# Reviewing nanobody substitutions against a bacterial carboxypeptidase-like regulatory domain

The target is a carboxypeptidase-like regulatory domain-containing protein from the bacterial candidate phyla, and the binder is a 121-residue nanobody.

Target sequence: MSAAGRLLRNRYVIVLGSLALATAAWNAYVALHDDGVIAGHVVAPDGRPAAGATVTLYERTLTTLEPRGTATTAEDGRFLFTGQRLHHFVLEARQEGVGVAPRTAYRLYFRGQNVTLPAPLALH

Starting nanobody: QVQLVESGGGLVQAGGSLRLSCAASGRISSSHWMGWFRQAPGKEREFVAVVSSSGSSTDYAHSVKGRFTISRDNAKNTVYLQMNSLKPEDTAVYYCAVYDFLPGGRLKAYWGQGTQVTVSS

Modelled complex:
């Protein structure tokens, strides 16, 4: 390999390496924001949206149930978790003076699959 | 297409404050949620805060709770992050995000380009 070829490859390695790093960082950013969204709704016993309820997210592993965070439902009962790269998770919802939605397990086909729950979490 | 423009980053001394802004434009539903993430060099992206479409529900990362406040102005379709009591470990590129809830239970996420925040000791 000639010295000129090595020099050009070094400059191209630096430029392409910088572009690859920036692209990888951007792709990782997009992948983290594009993966792991868990969204749904919480309803009160009368079927109305439960605003201000606390939804707790757990990751189910082979041996444990690991807490990952909480979210508070909005005025329309909607909640959102983001950045969660999970395969198996459990949701629980609770609102003081209203009730509890018991732990419900969910299984995704791949880690961080975005999901919008088809049924609301019903407080009892 | 949705476009997100972050602003308000910069250099600040520890203990100082900054206010980040992110204006969203384009075709977005009225039920979209907005949020902030950050990424320090050599570290993974970290969730910072999220706010519901009405602004009534907010959630924060433990590391920023009590110091950062997320809010939004729906007339301007803009989300803000008021960062107080800044620490050197808050140094990162801060990205805004929009989560658009579409008919049929679909969700579409949009990301900004990021703004640098540097906190000197």
């Amino acid at each position: 390999m000639s010295a000129a070829g090595r020099l050009l490859r070094n400059r191209y390695v630096i430029v392409l390496g910088s572009l690859a790093l920036a692209t990888a960082a951007w792709n990782a950013y997009v992948a983290l924001h594009d993966d792991g969204v868990i969204a749904g709704h919480v309803v009160a016993p009368d079927g109305r949206p439960a605003a201000g309820a606390t939804v707790t997210l757990y990751e189910r592993t082979l041996t444990t149930l690991e807490p990952r965070g909480t979210a508070t439902t909005a005025e329309d009962g909607r909640f959102l978790f983001t950045g969660q790269r999970l395969h198996h998770f459990v949701l629980e919802a609770r609102q003081e003076g209203v009730g509890v939605a018991p732990r419900t397990a969910y299984r995704l086909y791949f880690r961080g699959q975005n999901v919008t729950l088809p049924a609301p979490l019903a407080l009892h | 297409q949705v476009q997100l423009v972050e602003s308000g980053g910069g250099l600040v001394q520890a203990g100082g404050s900054l206010r980040l802004s992110c204006a969203a434009s384009g075709r977005i539903s009225s039920s979209h949620w907005m949020g902030w993430f950050r990424q320090a060099p050599g570290k993974e992206r970290e969730f910072v805060a999220v706010v519901s479409s009405s602004g009534s529900s907010t959630d924060y990362a433990h590391s920023v709770k009590g110091r950062f406040t997320i809010s939004r102005d729906n007339a301007k379709n803009t989300v803000y992050l008021q960062m107080n009591s800044l620490k050197p470990e808050d140094t990162a590129v801060y990205y805004c995000a929009v989560y658009d809830f579409l008919p049929g239970g679909r969700l579409k996420a949009y990301w900004g380009q990021g703004t640098q925040v540097t906190v000197s000791s």

The site spans target strands carrying Ala39, Thr72, Ala74 and Arg78 through Leu80, with loops contributing Asp35, Val37, Glu75, Asp76, Thr82 and Thr116. All structures and binding effects described here are computed predictions, not measurements. Each candidate is built from and compared with the incumbent, the best design so far.

## Tyr99Phe/Gly105Ser

In the binder's CDR3, Tyr99 lies against target Val37, Leu80 and Thr82 and hydrogen-bonds to Thr82, while the Gly105 backbone bonds to target Thr116. The pair is predicted to weaken binding.

The pose shifts, Phe99 loses target Val37 and the Thr82 bond, and Ser105 only grazes the Thr116 loop. Lost hydrogen bonds may explain this, though neither substitution is isolated.

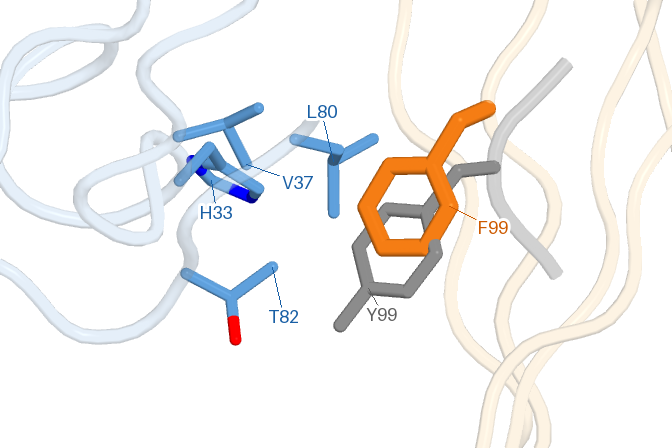
Tyr99Phe near target His33, Val37, Leu80 and Thr82, with the old side chain gray, the new one orange and target residues blue. In every panel, a dashed line is a polar contact in that particular model; the description keeps to bonds found in a majority of the models.

## Phe101His/Leu107Thr

Also in CDR3, Phe101 rests on target Ala39, Arg78 and Leu80, and Leu107 meets target Val37. Together these substitutions are predicted to diminish binding sharply.

No reliable pose emerges, plausibly because two hydrophobic side chains become smaller and more polar at once.

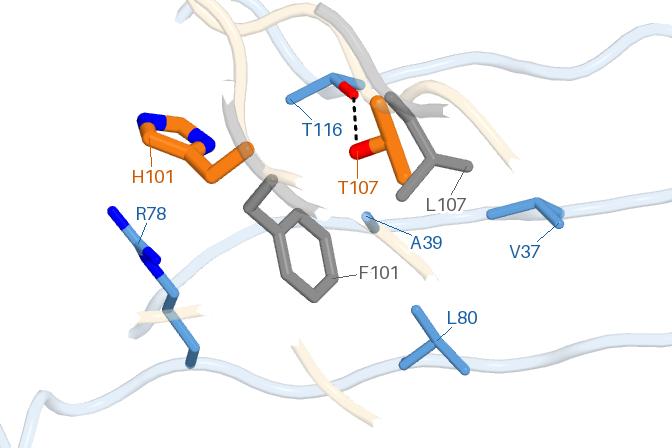
Phe101His/Leu107Thr with target Val37, Ala39, Arg78 and Leu80.

## Phe101Ser

This candidate changes only the ring covering target Ala39, Arg78 and Leu80. Binding is predicted to weaken greatly.

The nanobody cannot be placed with confidence, which suggests that a short hydroxyl side chain cannot replace the ring's broad nonpolar surface.

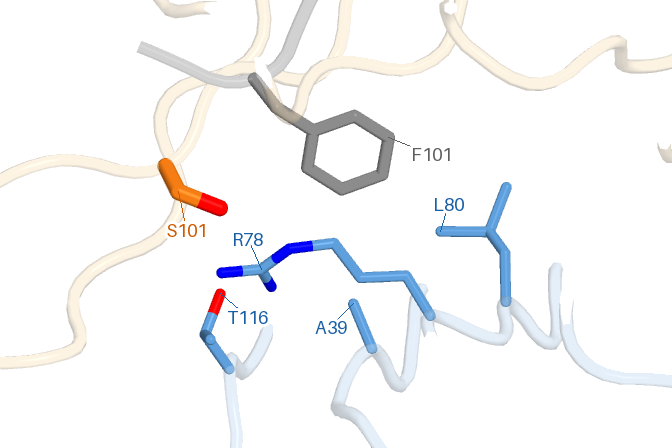
Phe101Ser beside target Ala39, Arg78, Leu80 and Thr116.

## Ser57Val/Gly105Asn

Ser57 in CDR2 hydrogen-bonds to the target's Thr72 backbone and touches its Ala74, while binder Gly105 makes a backbone bond to target Thr116. The combination is predicted to strengthen binding and becomes the incumbent.

Val57 trades the hydrogen bond for packing against target Thr72 and Ala74. Asn105 leans on target Thr116 and bonds to the neighboring Leu117 backbone. Either substitution, or both, could supply the gain.

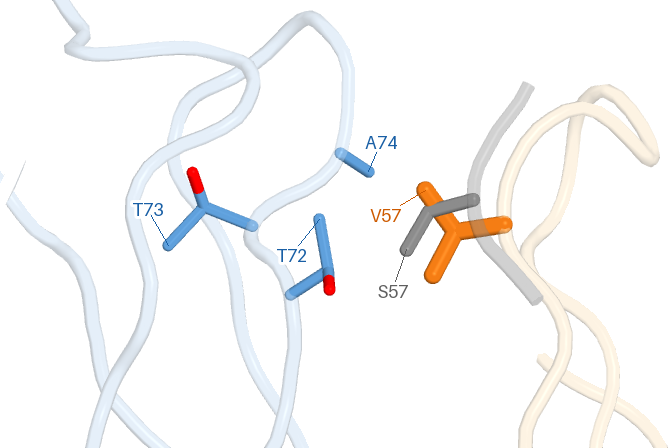
Ser57Val against target Thr72, Thr73 and Ala74.

## Phe101Trp/Leu107Ser

In the incumbent, Phe101 contacts target Ala39 and Arg78, and Leu107 contacts target Val37. This candidate is predicted to weaken binding severely.

Its pose is uncertain. The larger indole may fit poorly, or serine may leave target Val37 uncovered, so tryptophan cannot be judged separately.

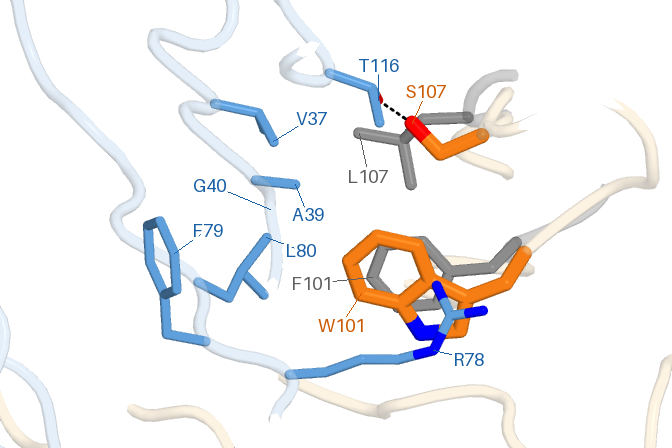
Phe101Trp/Leu107Ser among target Val37, Ala39, Arg78 and Leu80.

## Val50Leu

Val50 in CDR2 only just reaches target Leu80. Leucine here is predicted to boost binding and is carried forward.

Leu50 now packs against target Leu80, so the extra carbon probably closes a hydrophobic gap. Elsewhere, binder Tyr99 recovers its hydrogen bond to target Thr82, while binder Glu44 loses a salt bridge with target Arg85.

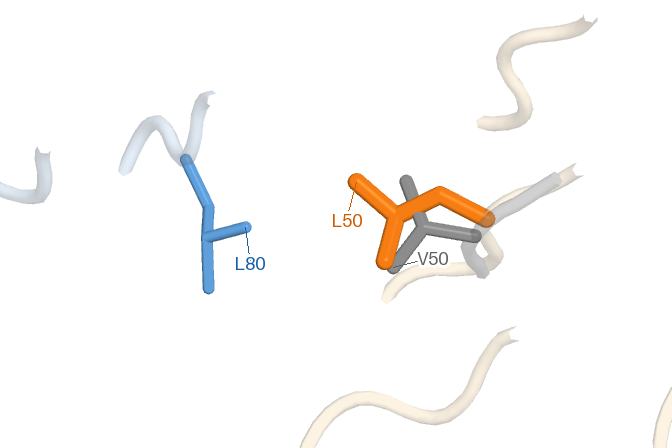
Val50Leu next to target Leu80.

## Ser52Asn/Asn105Trp

Ser52 in CDR2 brushes target Ala74, while Asn105 touches target Thr116 and hydrogen-bonds to the backbone there and at Leu117. Replacing both is predicted to diminish binding.

Asn52 gains packing with target Ala74 and a bond to Glu75, but Trp105 merely skims target His41 and Thr116, and binder Phe101 leaves target Ala39. The lost backbone bonds likely outweigh the new contacts.

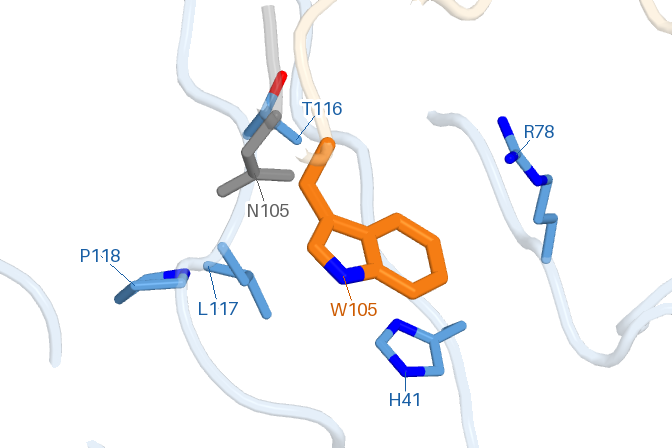
Asn105Trp near target His41, Thr116, Leu117 and Pro118.

## Trp33Glu/Ser54Asn

Trp33 in CDR1 spans target Ala74, Arg78, Phe79 and Leu80, and Ser54 in CDR2 hydrogen-bonds to target Glu75. With these substitutions, binding is predicted to weaken drastically.

No dependable complex results. Exchanging a broad aromatic surface for a carboxylate seems the likelier cause, although Asn54 may contribute.

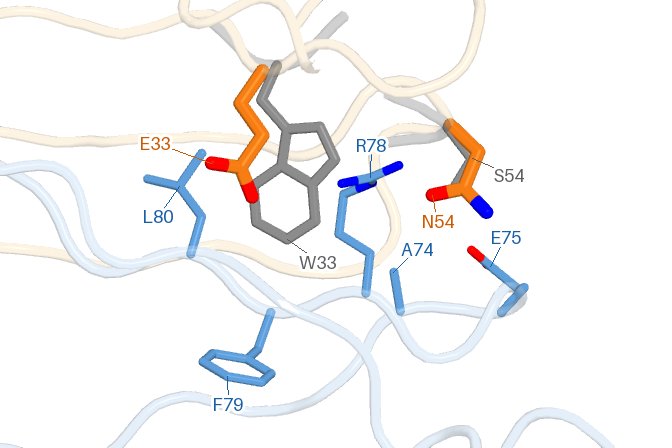
Trp33Glu/Ser54Asn laid onto the earlier pose, with target Ala74, Glu75, Arg78, Phe79 and Leu80.

## Tyr99Arg

Binder Tyr99 contacts target Val37, Leu80 and Thr82, with a hydrogen bond to the last. Arginine is predicted to diminish binding by a wide margin.

Arg99 keeps target Leu80, and both it and binder Arg45 form salt bridges with target Asp35. However, position 99 gives up target Val37 and Thr82, and binder Trp33 loses target Ala74, Arg78 and Phe79. Charge pairing apparently cannot repay that lost packing.

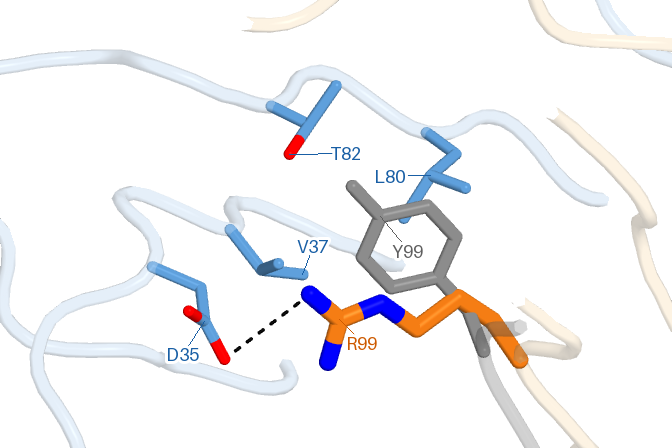
Tyr99Arg with target Asp35, Val37, Leu80 and Thr82.

## Phe101Leu

An aliphatic side chain replaces the binder's ring over target Ala39, Arg78 and Leu80. This is predicted to weaken binding greatly.

As with serine, the pose is unresolved. Hydrophobicity alone seems insufficient, and the patch probably needs the ring's size or flat shape.

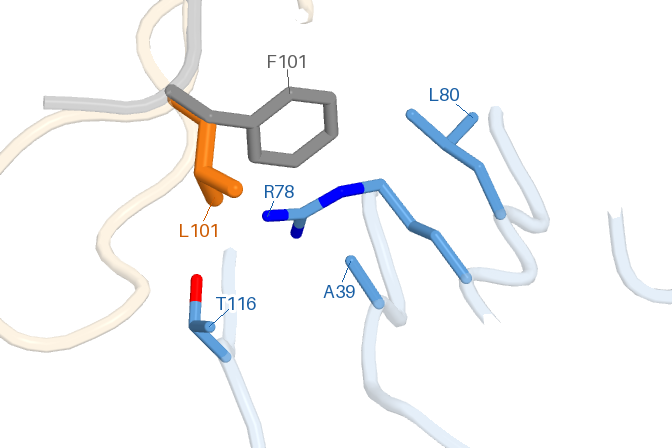
Phe101Leu laid onto the earlier pose, beside target Ala39, Arg78, Leu80 and Thr116.

## Ser54Arg/Ser56His

Both CDR2 serines hydrogen-bond to target Glu75. Their joint replacement is predicted to diminish binding.

His56 keeps a hydrogen bond, but Arg54 simply lies against target Glu75 without forming a salt bridge. A short hydroxyl may suit this geometry better than a long, flexible cation.

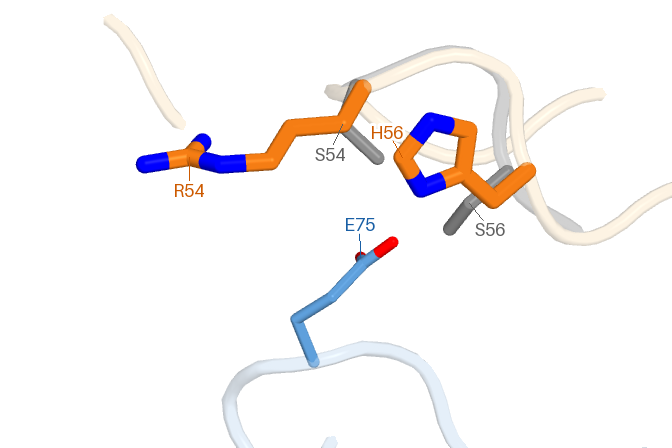
Ser54Arg/Ser56His around target Glu75.

## Leu107Lys

Binder Leu107 sits against target Val37. Lysine in its place is predicted to weaken binding sharply.

The candidate has no trustworthy pose. This single substitution shows that the position matters in itself, probably because a charged chain is a poor partner for valine.

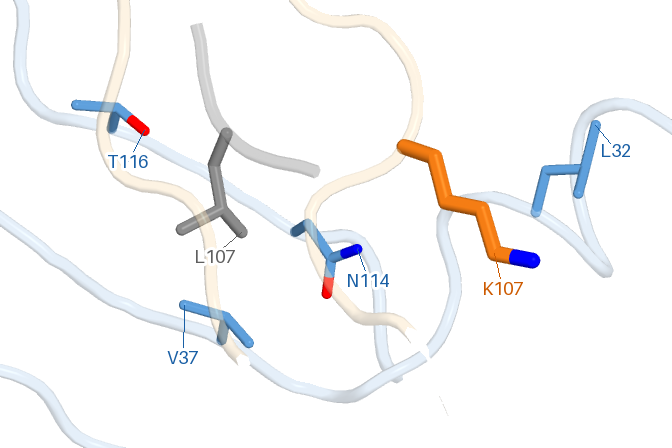
Leu107Lys laid onto the earlier pose, near target Leu32, Val37, Asn114 and Thr116.

## Ser52Gly/Leu107Gly

Binder Ser52 scarcely meets target Ala74, whereas Leu107 covers target Val37. Removing both side chains is predicted to diminish binding severely.

Again the binding mode is uncertain. Loss of the leucine fits the other results at position 107, though added loop flexibility could also matter.

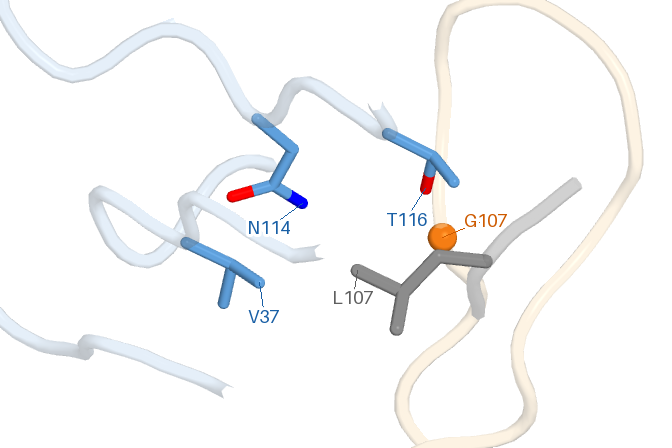
Leu107Gly with target Val37, Asn114 and Thr116.

## Val57Glu

Val57 in CDR2 rests against target Thr72 and Ala74. Glutamate is predicted to weaken binding.

Glu57 touches the same residues, so the contacts do not explain the result. One possibility is the cost of partly burying a charge near target Glu75.

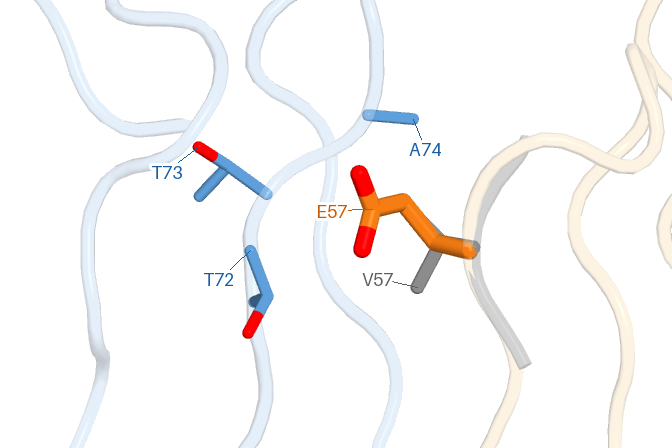
Val57Glu against target Thr72, Thr73 and Ala74.

## Ser31Asp/Ala109Ile

Ser31 in CDR1 has no consistent target contact, and Ala109 in CDR3 lightly touches target Asp35. The pair is predicted to boost binding and becomes the incumbent.

Asp31 forms a salt bridge with target Arg78, despite lying near the like charge of target Asp76, and Ile109 packs against target Asp35. Target Thr116 also gains a bond from the binder's Asn105 backbone and contact with its Leu107. The benefit may come from either substitution or both.

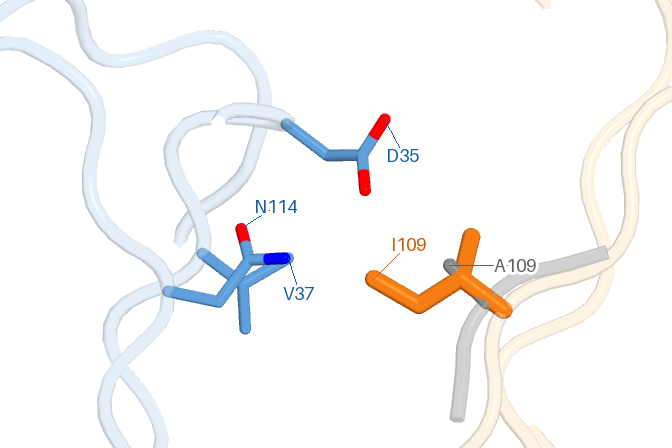
Ala109Ile beside target Asp35, Val37 and Asn114.

## Ser31Asp/Val50Leu/Ser57Val/Gly105Asn/Ala109Ile

This last incumbent is the best design overall. Its substitutions together are predicted to strengthen binding greatly over the start, and its interface is modelled with confidence.

Final nanobody: QVQLVESGGGLVQAGGSLRLSCAASGRISSDHWMGWFRQAPGKEREFVALVSSSGSVTDYAHSVKGRFTISRDNAKNTVYLQMNSLKPEDTAVYYCAVYDFLPGNRLKIYWGQGTQVTVSS

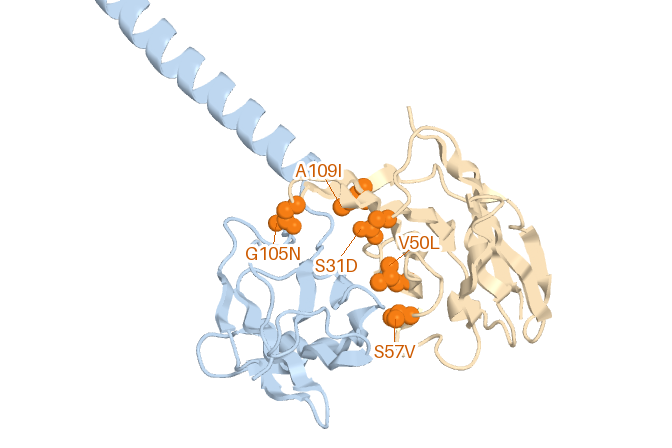
The final complex, with the target pale blue, the binder pale orange and side chains that differ from the start as orange spheres.

## What this target wants from a binder

The predictions favor an aromatic and aliphatic core over target Val37, Ala39, Arg78 and Leu80. On the binder, that means phenylalanine at 101, leucine at 107, tyrosine at 99 with its bond to target Thr82, and leucine at 50 to reach target Leu80. Binder Trp33 appears to belong here too, although it is varied only in a pair.

Around the core, they favor compact hydrogen-bonding side chains: serines at 54 and 56 for target Glu75, and asparagine at 105 for the target's Thr116 and Leu117 backbone. Binder Val57, Asp31 and Ile109 are also favored, but like Asn105, each enters alongside another substitution.

The predictions disfavor shrinking binder Phe101, replacing Leu107 with a polar residue or glycine, and placing arginine at 99 or glutamate at 57. A new salt bridge looks worthwhile only when the core packing survives.